# Changing a minibinder against a Hydrogenophaga response regulator

The target is a response regulator, or possibly one domain of it, from an unclassified Hydrogenophaga. Its site spans helices, strands and loops toward the end of the chain, mixing hydrophobic side chains with acidic ones.

Target sequence: MNTQDLDVLIVDDSRDAADSLTTLMTLQGHRAQAAYSGQEAIAAVARSRPLCVLLDVHMPDMDGLALVHALREQCGENLVLIAVTGSDADDELAAEVFALVDYHFTKPVSAEALAKVLSA

Starting 90-residue minibinder: DDEDEDDRDDRRLFRIFSTIFDNLHDDVESLFRRLGKTPSIRARQLYRRLMRLLKRMRRAARRRDRREIRRNLRRYNRIYIEFERVVAAQ

The predicted pose of the binder on its target:
């Protein structure tokens, strides 16, 4: 039995936001882990591929577009990518990322909404 | 055999896609309703393309064809961005 597989990796440079959502997902029975930067996310996926990555479009070390490209190179078709954006305003980076991912949420991300995507 | 774990992960992956498609459908319908009684020709064209792509992706998911899903989803997302802009301009 392999119990180390992740359901979701939550990538957000806000440690409080990432940790809070990770805890709520874990309490709902999902195997969740936080990563606080794009570099940490890439390393985490290399160690254990999750079903899903929830990624913030804007992070100081690496933008969401660079992260999506890196994760697709690493995992290809086998990874569900969900982007998180801060507003509905025109944001060209968000638009580029949104075109390449499988779904998106606007902040704040509801643990209930994410759980529904993972549980269906 | 050890195939049961791979099958379980595949089933879960495609259940996730099914939920995503339902959410995308609801999002498109919500935007389309904002246009009221007489949406522009462009808005109707984009709506029909989005609905055709959703149908194609649901069929691909029943066949577990990840590549077809991702190819059509990329097209869907680009059209959806334009659809949003058309709705917002009205």
């Amino acid at each position: 039995m392999n119990t180390q597989d992740l359901d979701v990796l939550i990538v957000d440079d806000s440690r409080d936001a990432a940790d809070s959502l990770t805890t709520l997902m874990t309490l709902q029975g999902h195997r969740a882990q936080a990563a606080y930067s794009g570099q940490e996310a890439i390393a985490a996926v290399a160690r254990s591929r999750p079903l899903c990555v929830l990624l913030d479009v804007h992070m100081p070390d690496m933008d969401g577009l660079a992260l999506v490209h890196a994760l697709r190179e690493q995992c290809g078709e086998n990874l569900v990518l969900i982007a998180v954006t801060g507003s509905d305003a025109d944001d060209e980076l968000a638009a580029e990322v949104f075109a390449l991912v499988d779904y998106h949420f606007t902040k704040p991300v509801s643990a209930e909404a994410l759980a529904k995507v993972l549980s269906a | 055999d050890d195939e049961d774990e791979d099958d379980r992960d595949d089933r879960r992956l495609f259940r996730i896609f099914s939920t995503i498609f339902d959410n995308l459908h609801d999002d498109v319908e919500s935007l389309f309703r904002r246009l009221g009684k007489t949406p522009s020709i462009r808005a109707r064209q984009l709506y029909r393309r989005l609905m055709r792509l959703l149908k194609r992706m649901r069929r691909a998911a029943r066949r577990r064809d990840r590549r077809e899903i991702r190819r059509n989803l990329r097209r869907y997302n680009r059209i959806y961005i334009e659809f949003e802009r058309v709705v917002a301009a009205q």

The binder's first helix lies against target Val80, Tyr103 and Val117, while its third runs past target Glu77, Ala99 and Asp102. All structures and binding effects here are model predictions, and experiments might show otherwise. Each step changes the binder and is compared with the baseline, the best design so far.

## Ile16→Glu/Leu24→Gln

Binder Ile16 rests on target Val80 and Leu118, and binder Leu24 on target Tyr103. Which way does affinity move when both are changed?

Sharply downward, the model predicts, and no reliable pose emerges. Burying a charge in a hydrophobic patch is probably costly, though Gln24 may share the blame.

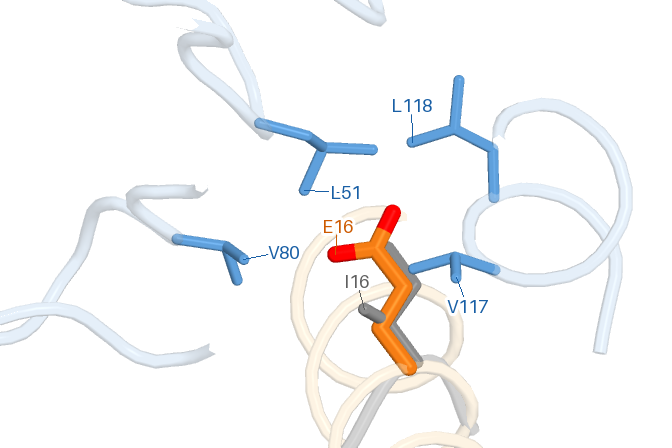
Ile16→Glu overlaid on the baseline pose near target Val80 and Leu118, with the old side chain gray, the new one orange and target residues blue. These views use one predicted model apiece and draw its polar contacts as dashes; the discussion ignores those that don't recur across predictions.

## Thr19→Ser/Arg70→Trp

Binder Thr19 touches target Val117 and Ala120. Binder Arg70, though close to the target's positive Arg72, forms a salt bridge with Asp102 and hydrogen bonds to the Glu77 and Leu79 backbone. What follows for target engagement?

Probably much weaker engagement, with no trustworthy pose. Tryptophan cannot reproduce arginine's polar network, and serine lacks threonine's methyl group; either could matter.

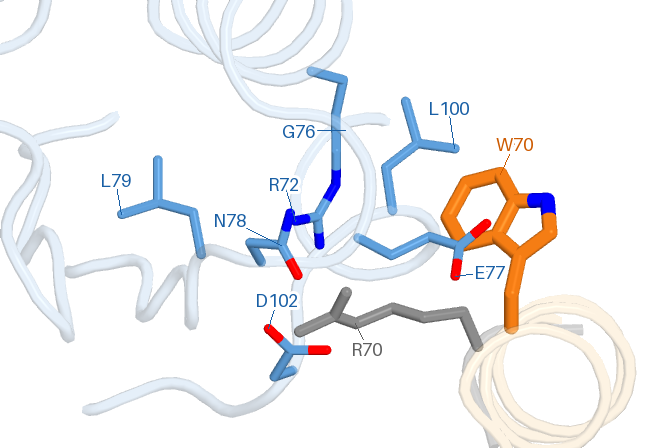
Arg70→Trp overlaid on the baseline pose near target Glu77, Leu79 and Asp102.

## Arg66→Lys/Arg67→Tyr

Binder Arg66 leans on target Glu77 and hydrogen bonds to Asn78, while binder Arg67 pairs with Glu77's charge. Is binding impaired by these changes?

Yes, severely in the prediction, which leaves the binder's placement uncertain. Losing a positive charge beside Glu77 may contribute, but the two changes cannot be separated.

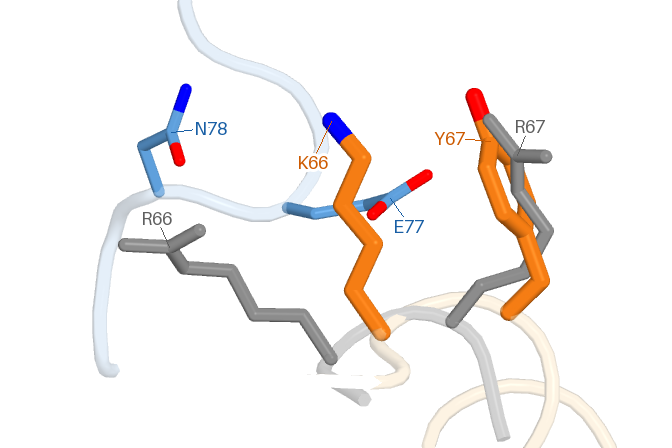
Arg66→Lys/Arg67→Tyr overlaid on the baseline pose near target Glu77 and Asn78.

## Arg70→Gln

Binder Arg70 links target Asp102 with the backbone of Glu77 and Leu79. How does a glutamine variant compare with the baseline?

Its predicted affinity falls far short, and no dependable pose is found. This lone change suggests that arginine's reach and charge outweigh any repulsion from target Arg72.

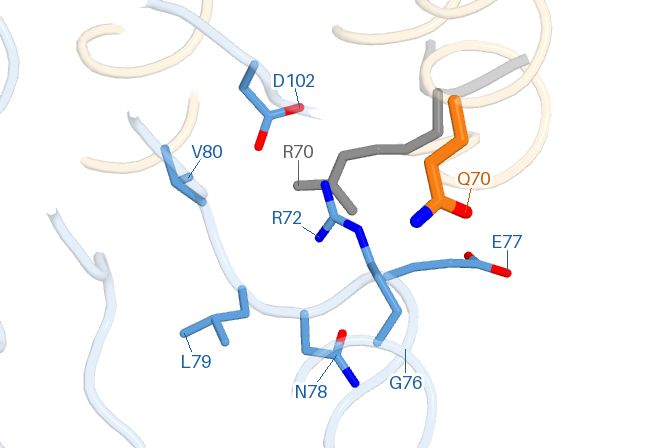
Arg70→Gln overlaid on the baseline pose near target Arg72, Glu77 and Asp102.

## Glu5→Leu/Arg12→His/Tyr80→Val

Binder Arg12 forms a salt bridge with target Asp7 and lies against Leu51. Binder Glu5 only grazes the target, and binder Tyr80 has no lasting contact. Would these changes strengthen the grip?

No, the modelled grip weakens greatly, without a convincing pose. Shorter, mostly neutral histidine would likely lose the salt bridge, although the other changes could disturb the binder itself.

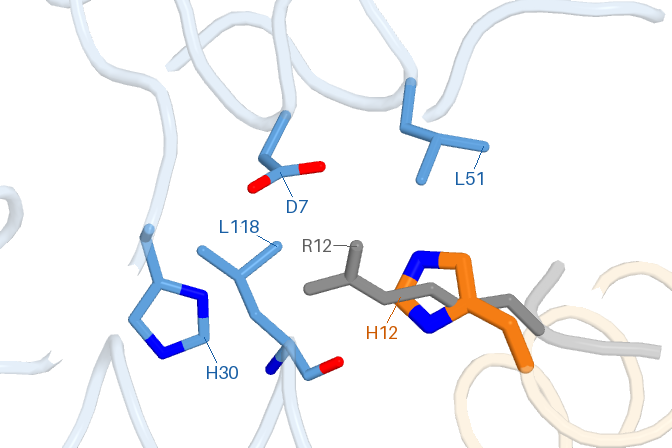
Arg12→His overlaid on the baseline pose near target Asp7 and Leu51.

## Asp27→Val/Tyr80→Phe

Binder Asp27 hydrogen bonds to target Tyr103, whereas binder Tyr80 makes no consistent contact. Gain, loss or no change?

A large predicted loss, with the pose unresolved. Valine's side chain cannot accept that hydrogen bond, a plausible but unisolated cause.

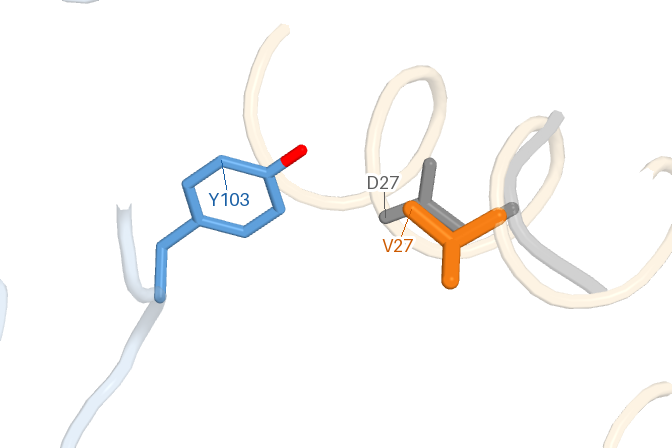
Asp27→Val overlaid on the baseline pose near target Tyr103.

## Ile20→Gln/Arg67→Gln

Binder Ile20 nestles against target Asp102, Tyr103 and Val117, and binder Arg67 bridges to target Glu77. Where do two glutamines take affinity?

Steeply downward in the computation, which settles on no pose. The pair gives up both a hydrophobic side chain and an ion pair, and either may be responsible.

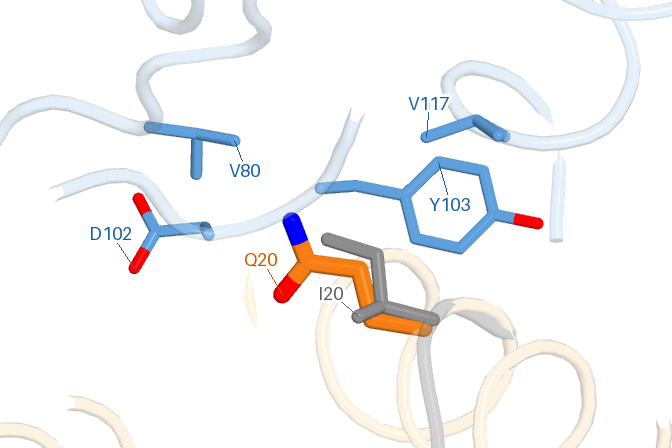
Ile20→Gln overlaid on the baseline pose near target Asp102, Tyr103 and Val117.

## Ile20→Phe/Arg85→Asn

Binder Ile20 sits beside target Tyr103 and Val117, while binder Arg85 has no regular partner on the target. What should these changes do to engagement?

Far weaker engagement is expected, and the binder cannot be placed reliably. The ring may be too bulky for this spot, though Asn85 is not tested alone.

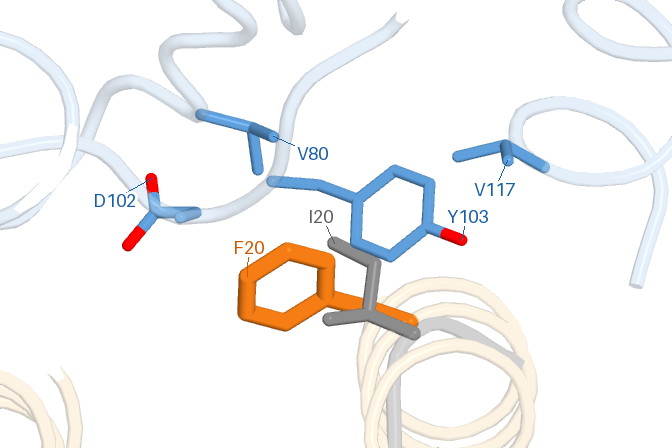
Ile20→Phe overlaid on the baseline pose near target Val80, Tyr103 and Val117.

## Asn23→Leu

Binder Asn23 lies against target Tyr103. Does leucine here impair binding?

Not at all; predicted binding is greatly enhanced, and this variant becomes the baseline. Leu23 keeps Tyr103 and also reaches target Ala113, probably because a nonpolar side chain suits the ring and methyl group better than an amide does. Nearby, binder Ile16 trades target Leu118 for Ala120, and binder Ile20 leaves Val117.

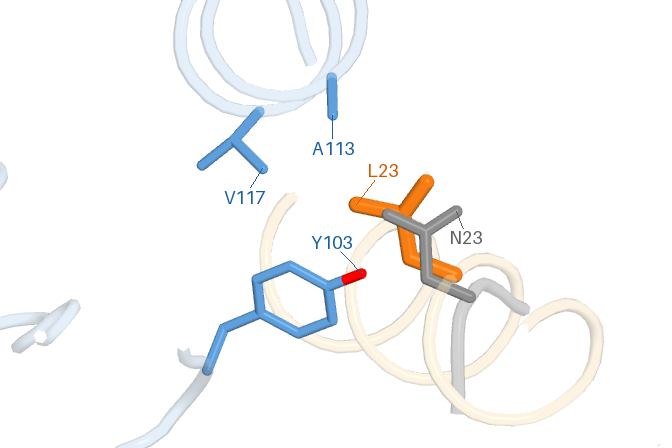
Asn23→Leu with target Tyr103, Ala113 and Val117.

## Asn77→Trp

Binder Asn77 hydrogen bonds to the backbone of target Phe98 and Val101 and touches Phe98 and Ala99. How does tryptophan measure up against the new baseline?

It falls well short in predicted affinity. Trp77 meets target Phe98, Tyr103 and His104 and keeps the Val101 bond, but loses the Phe98 bond. Binder Arg74 also leaves target Leu100, although binder Arg70 gains a salt bridge to Glu77. A small amide apparently fits this backbone better than a large ring.

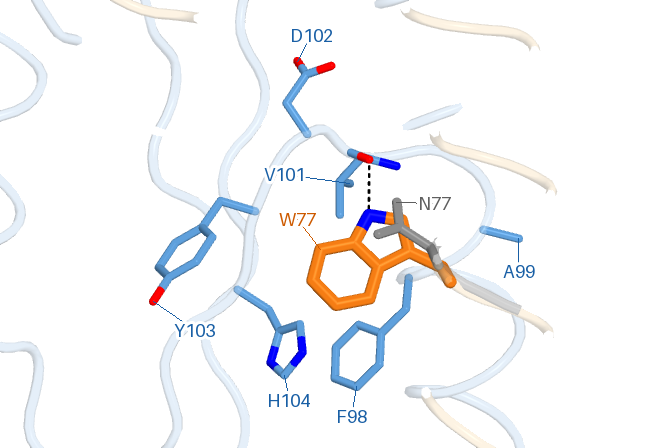
Asn77→Trp with target Phe98, Val101, Tyr103 and His104.

## Ile20→Val/Ile81→Leu

Binder Ile20 now touches target Asp102 and Tyr103, and binder Ile81 touches target Ala95 and Phe98. Would this pair tighten the hold?

No, the computed hold is much weaker. Leu81 keeps the same partners, but Val20 retains only Tyr103, and binder Ile16 loses target Val117. Valine may underfill the space, though both changes remain suspects.

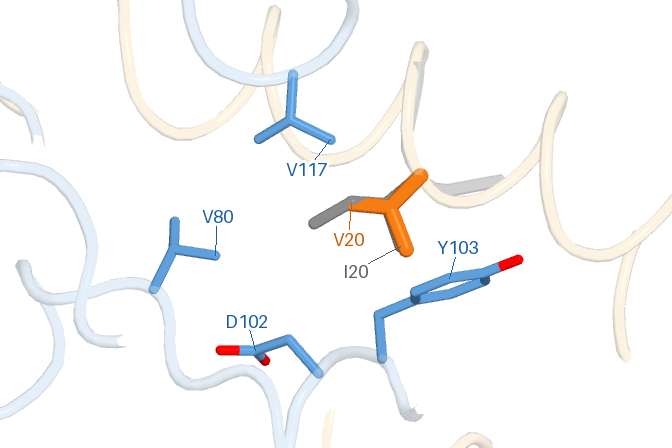
Ile20→Val with target Asp102, Tyr103 and Val117.

## Arg70→Gln/Arg85→Tyr

Binder Arg70 still holds target Asp102 and the Glu77 and Leu79 backbone, while binder Arg85 has no stable contact. Is this a gain, a loss or neither?

A heavy loss is predicted, with no credible pose. That agrees with Arg70→Gln alone, and suggests that neither Leu23 nor Tyr85 makes up for the arginine.

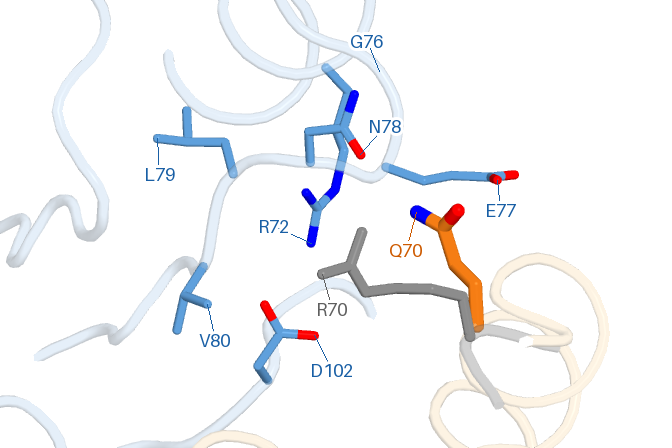
Arg70→Gln overlaid on the baseline pose near target Glu77, Leu79 and Asp102.

## Glu5→Pro/Asp9→His/Thr19→Asn

Binder Glu5 and Asp9 make no sustained contact, and binder Thr19 rests on target Lys116 and Val117. In which direction does affinity move?

Upward, by prediction, and all three changes join the baseline. Asn19 hydrogen bonds to target Ser119 and to the backbone of Lys116, Val117 and Ser119. His9 touches target Leu51 and bonds to the Asn78 backbone, while Pro5 stays unengaged.

Elsewhere, binder Asp6 pairs with target Arg49, Ile20 regains Val117, and Ile16 swaps Val117 and Ala120 for Leu118. Binder Arg12 loses a bond to the Leu118 backbone. Asparagine plausibly caps the end of the target's last helix, but no single change can claim the gain.

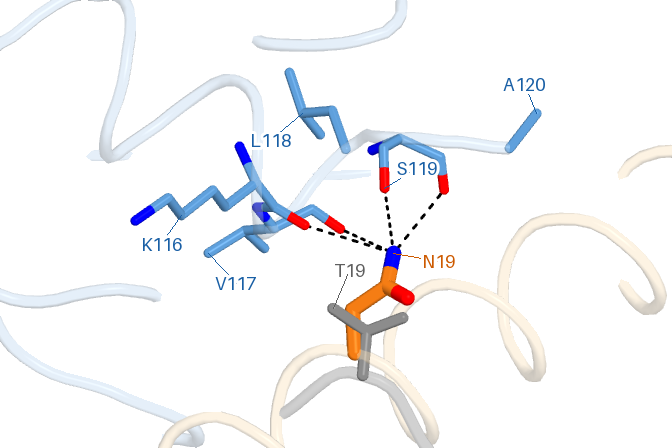
Thr19→Asn with target Lys116, Val117 and Ser119.

## Leu13→Met/Asn19→Asp/Asp27→Lys

Binder Leu13 touches target Asn78, binder Asn19 bonds to the backbone around Val117, and binder Asp27 bonds to Tyr103. What is the consequence for engagement?

It is predicted to drop sharply, leaving no well-defined pose. Aspartate cannot donate hydrogen bonds to backbone carbonyls, and Lys27 reverses a charge beside Tyr103. Either could hurt, as could Met13.

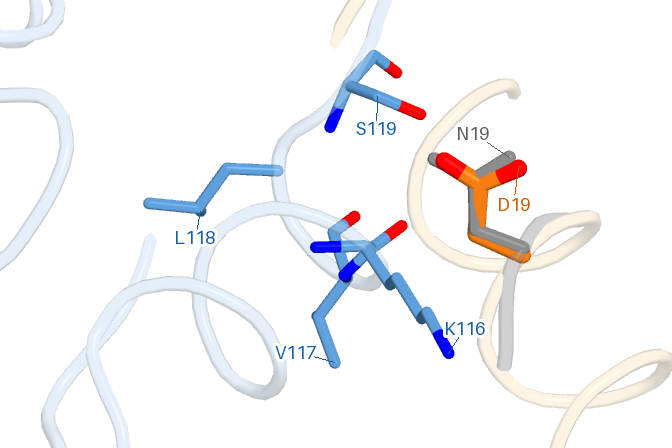
Asn19→Asp overlaid on the baseline pose near target Lys116, Val117 and Ser119.

## Leu13→Ile/Arg66→Leu

Binder Leu13 lies on target Asn78, while binder Arg66 hydrogen bonds to that residue and touches Glu77. Does binding suffer?

Yes, modelled binding is badly impaired. Ile13 shifts to target Leu51 and Val80, and Leu66 touches only Glu77. Binder Phe17 gains target Asp102, but the binder's Asp6 salt bridge, His9 bond to Asn78 and Arg15 contact with Ala120 disappear. Letting go of Asn78 from several sides may be the cost.

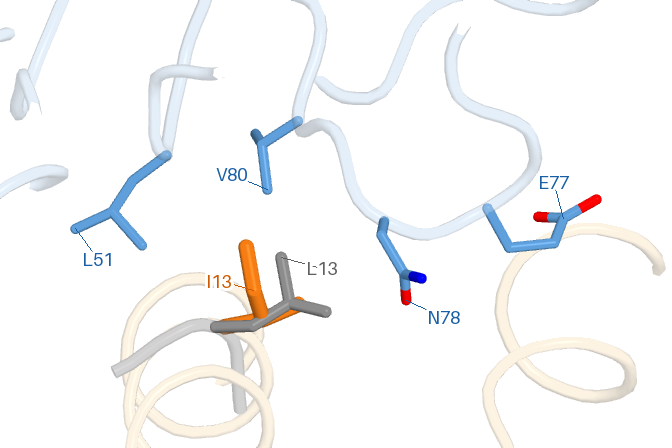
Leu13→Ile with target Leu51, Asn78 and Val80.

## Leu24→Lys/Arg66→Leu

Binder Leu24 rests on target Tyr103, and binder Arg66 engages target Glu77 and Asn78. How does this variant compare with the baseline?

It comes out ahead in predicted affinity, and both changes carry forward. Lys24 stays on Tyr103 and adds a hydrogen bond to the target's Asp102 backbone, while Leu66 touches Glu77 and Asn78. Binder Asn77 gains a bond to the Ala99 backbone, and binder Arg70 no longer presses on Arg72.

Lysine's long chain and polar tip may serve both ring and backbone, though its effect is not isolated. Binder Asp6 and His9 lose the same bonds as in the previous step, which points to Ile13 as the likelier problem there.

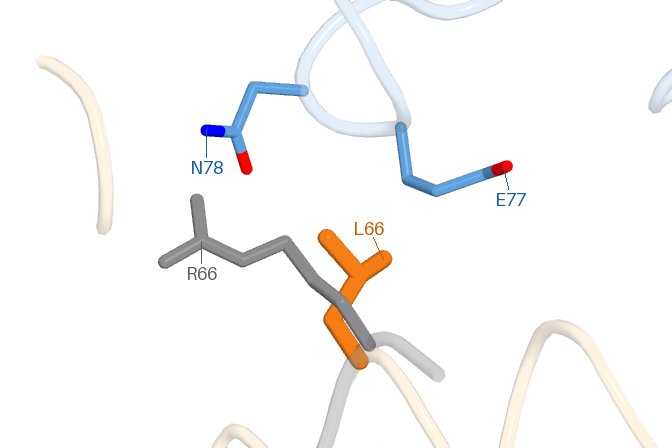
Arg66→Leu with target Glu77 and Asn78.

## Ile20→Ser

Binder Ile20 contacts target Asp102, Tyr103 and Val117. Would serine give a firmer grip?

No, the predicted grip weakens. Ser20 only brushes Tyr103, so this single change suggests that isoleucine's hydrophobic bulk is useful. The earlier glutamine, phenylalanine and valine variants fit a need for both the right chemistry and the right size.

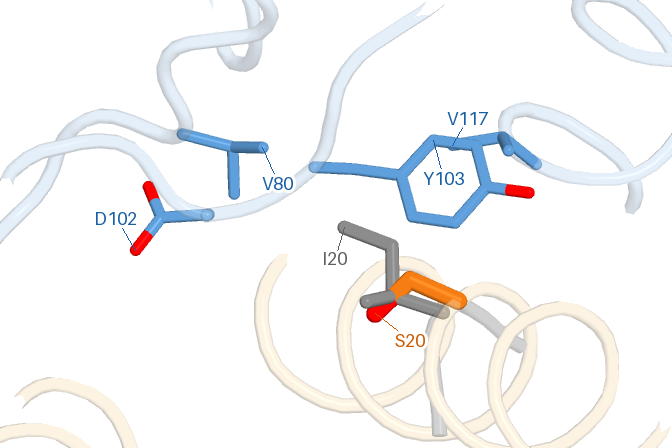
Ile20→Ser with target Asp102, Tyr103 and Val117.

## Asn19→Asp/Asp27→Phe/Ile81→Thr

Binder Asn19 bonds to the target backbone near Val117, binder Asp27 bonds to Tyr103, and binder Ile81 now just skims Ala95. Better, worse or the same?

Worse, in predicted binding. Asp19 loses the hydrogen bonds, and neither Phe27 nor Thr81 holds a contact. Binder Ile20 leaves target Asp102, although binder Asp6 regains Arg49. The missing bonds at binder positions 19 and 27 are the likely cause.

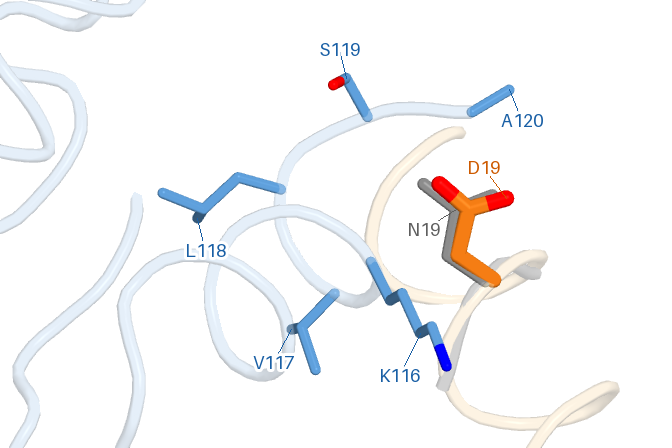
Asn19→Asp with target Lys116, Val117 and Ser119.

## What does this target want from a binder?

The best design carries Glu5→Pro/Asp9→His/Thr19→Asn/Asn23→Leu/Leu24→Lys/Arg66→Leu. It is predicted to bind far better than the start, with a confidently modelled interface.

Final sequence: DDEDPDDRHDRRLFRIFSNIFDLKHDDVESLFRRLGKTPSIRARQLYRRLMRLLKRMRRAARRRDLREIRRNLRRYNRIYIEFERVVAAQ

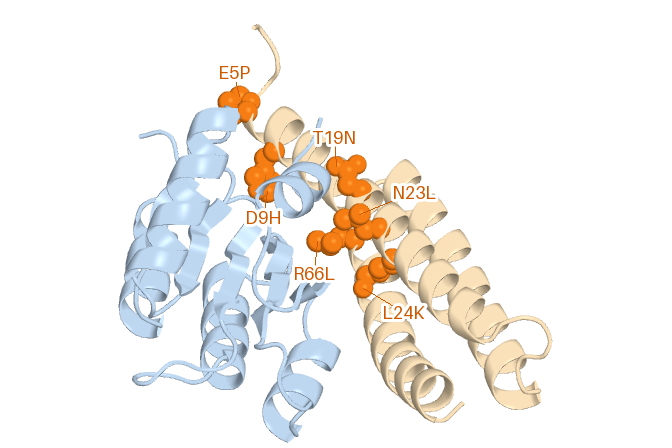
The final complex, with the target pale blue, the binder pale orange and side chains that differ from the start as orange spheres.

On the binder's first helix, the predictions favor medium-sized hydrophobic side chains: Ile16 against target Leu51, Val80 and Leu118, Ile20 against Tyr103 and Val117, and Leu23 against Tyr103. Around these they favor hydrogen bonds, from binder Asn19 to the backbone near Val117, Lys24 to the Asp102 backbone and Asp27 to Tyr103. Binder Arg12 pairs with target Asp7, and His9 ends up bonded to Arg49.

On the third helix, they favor a long, positive Arg70 bridging target Glu77 and Asp102, and a compact Asn77 bonding to the backbone of Phe98, Ala99 and Val101. Binder position 66 tolerates leucine, at least alongside Lys24.

Single changes give the clearest evidence: the predictions favor leucine at binder position 23 and argue against glutamine at 70, tryptophan at 77 and serine at 20. Combined changes argue more tentatively against acidic side chains at binder positions 16 and 19, isoleucine at 13, and replacing Arg12, Asp27 or Arg67.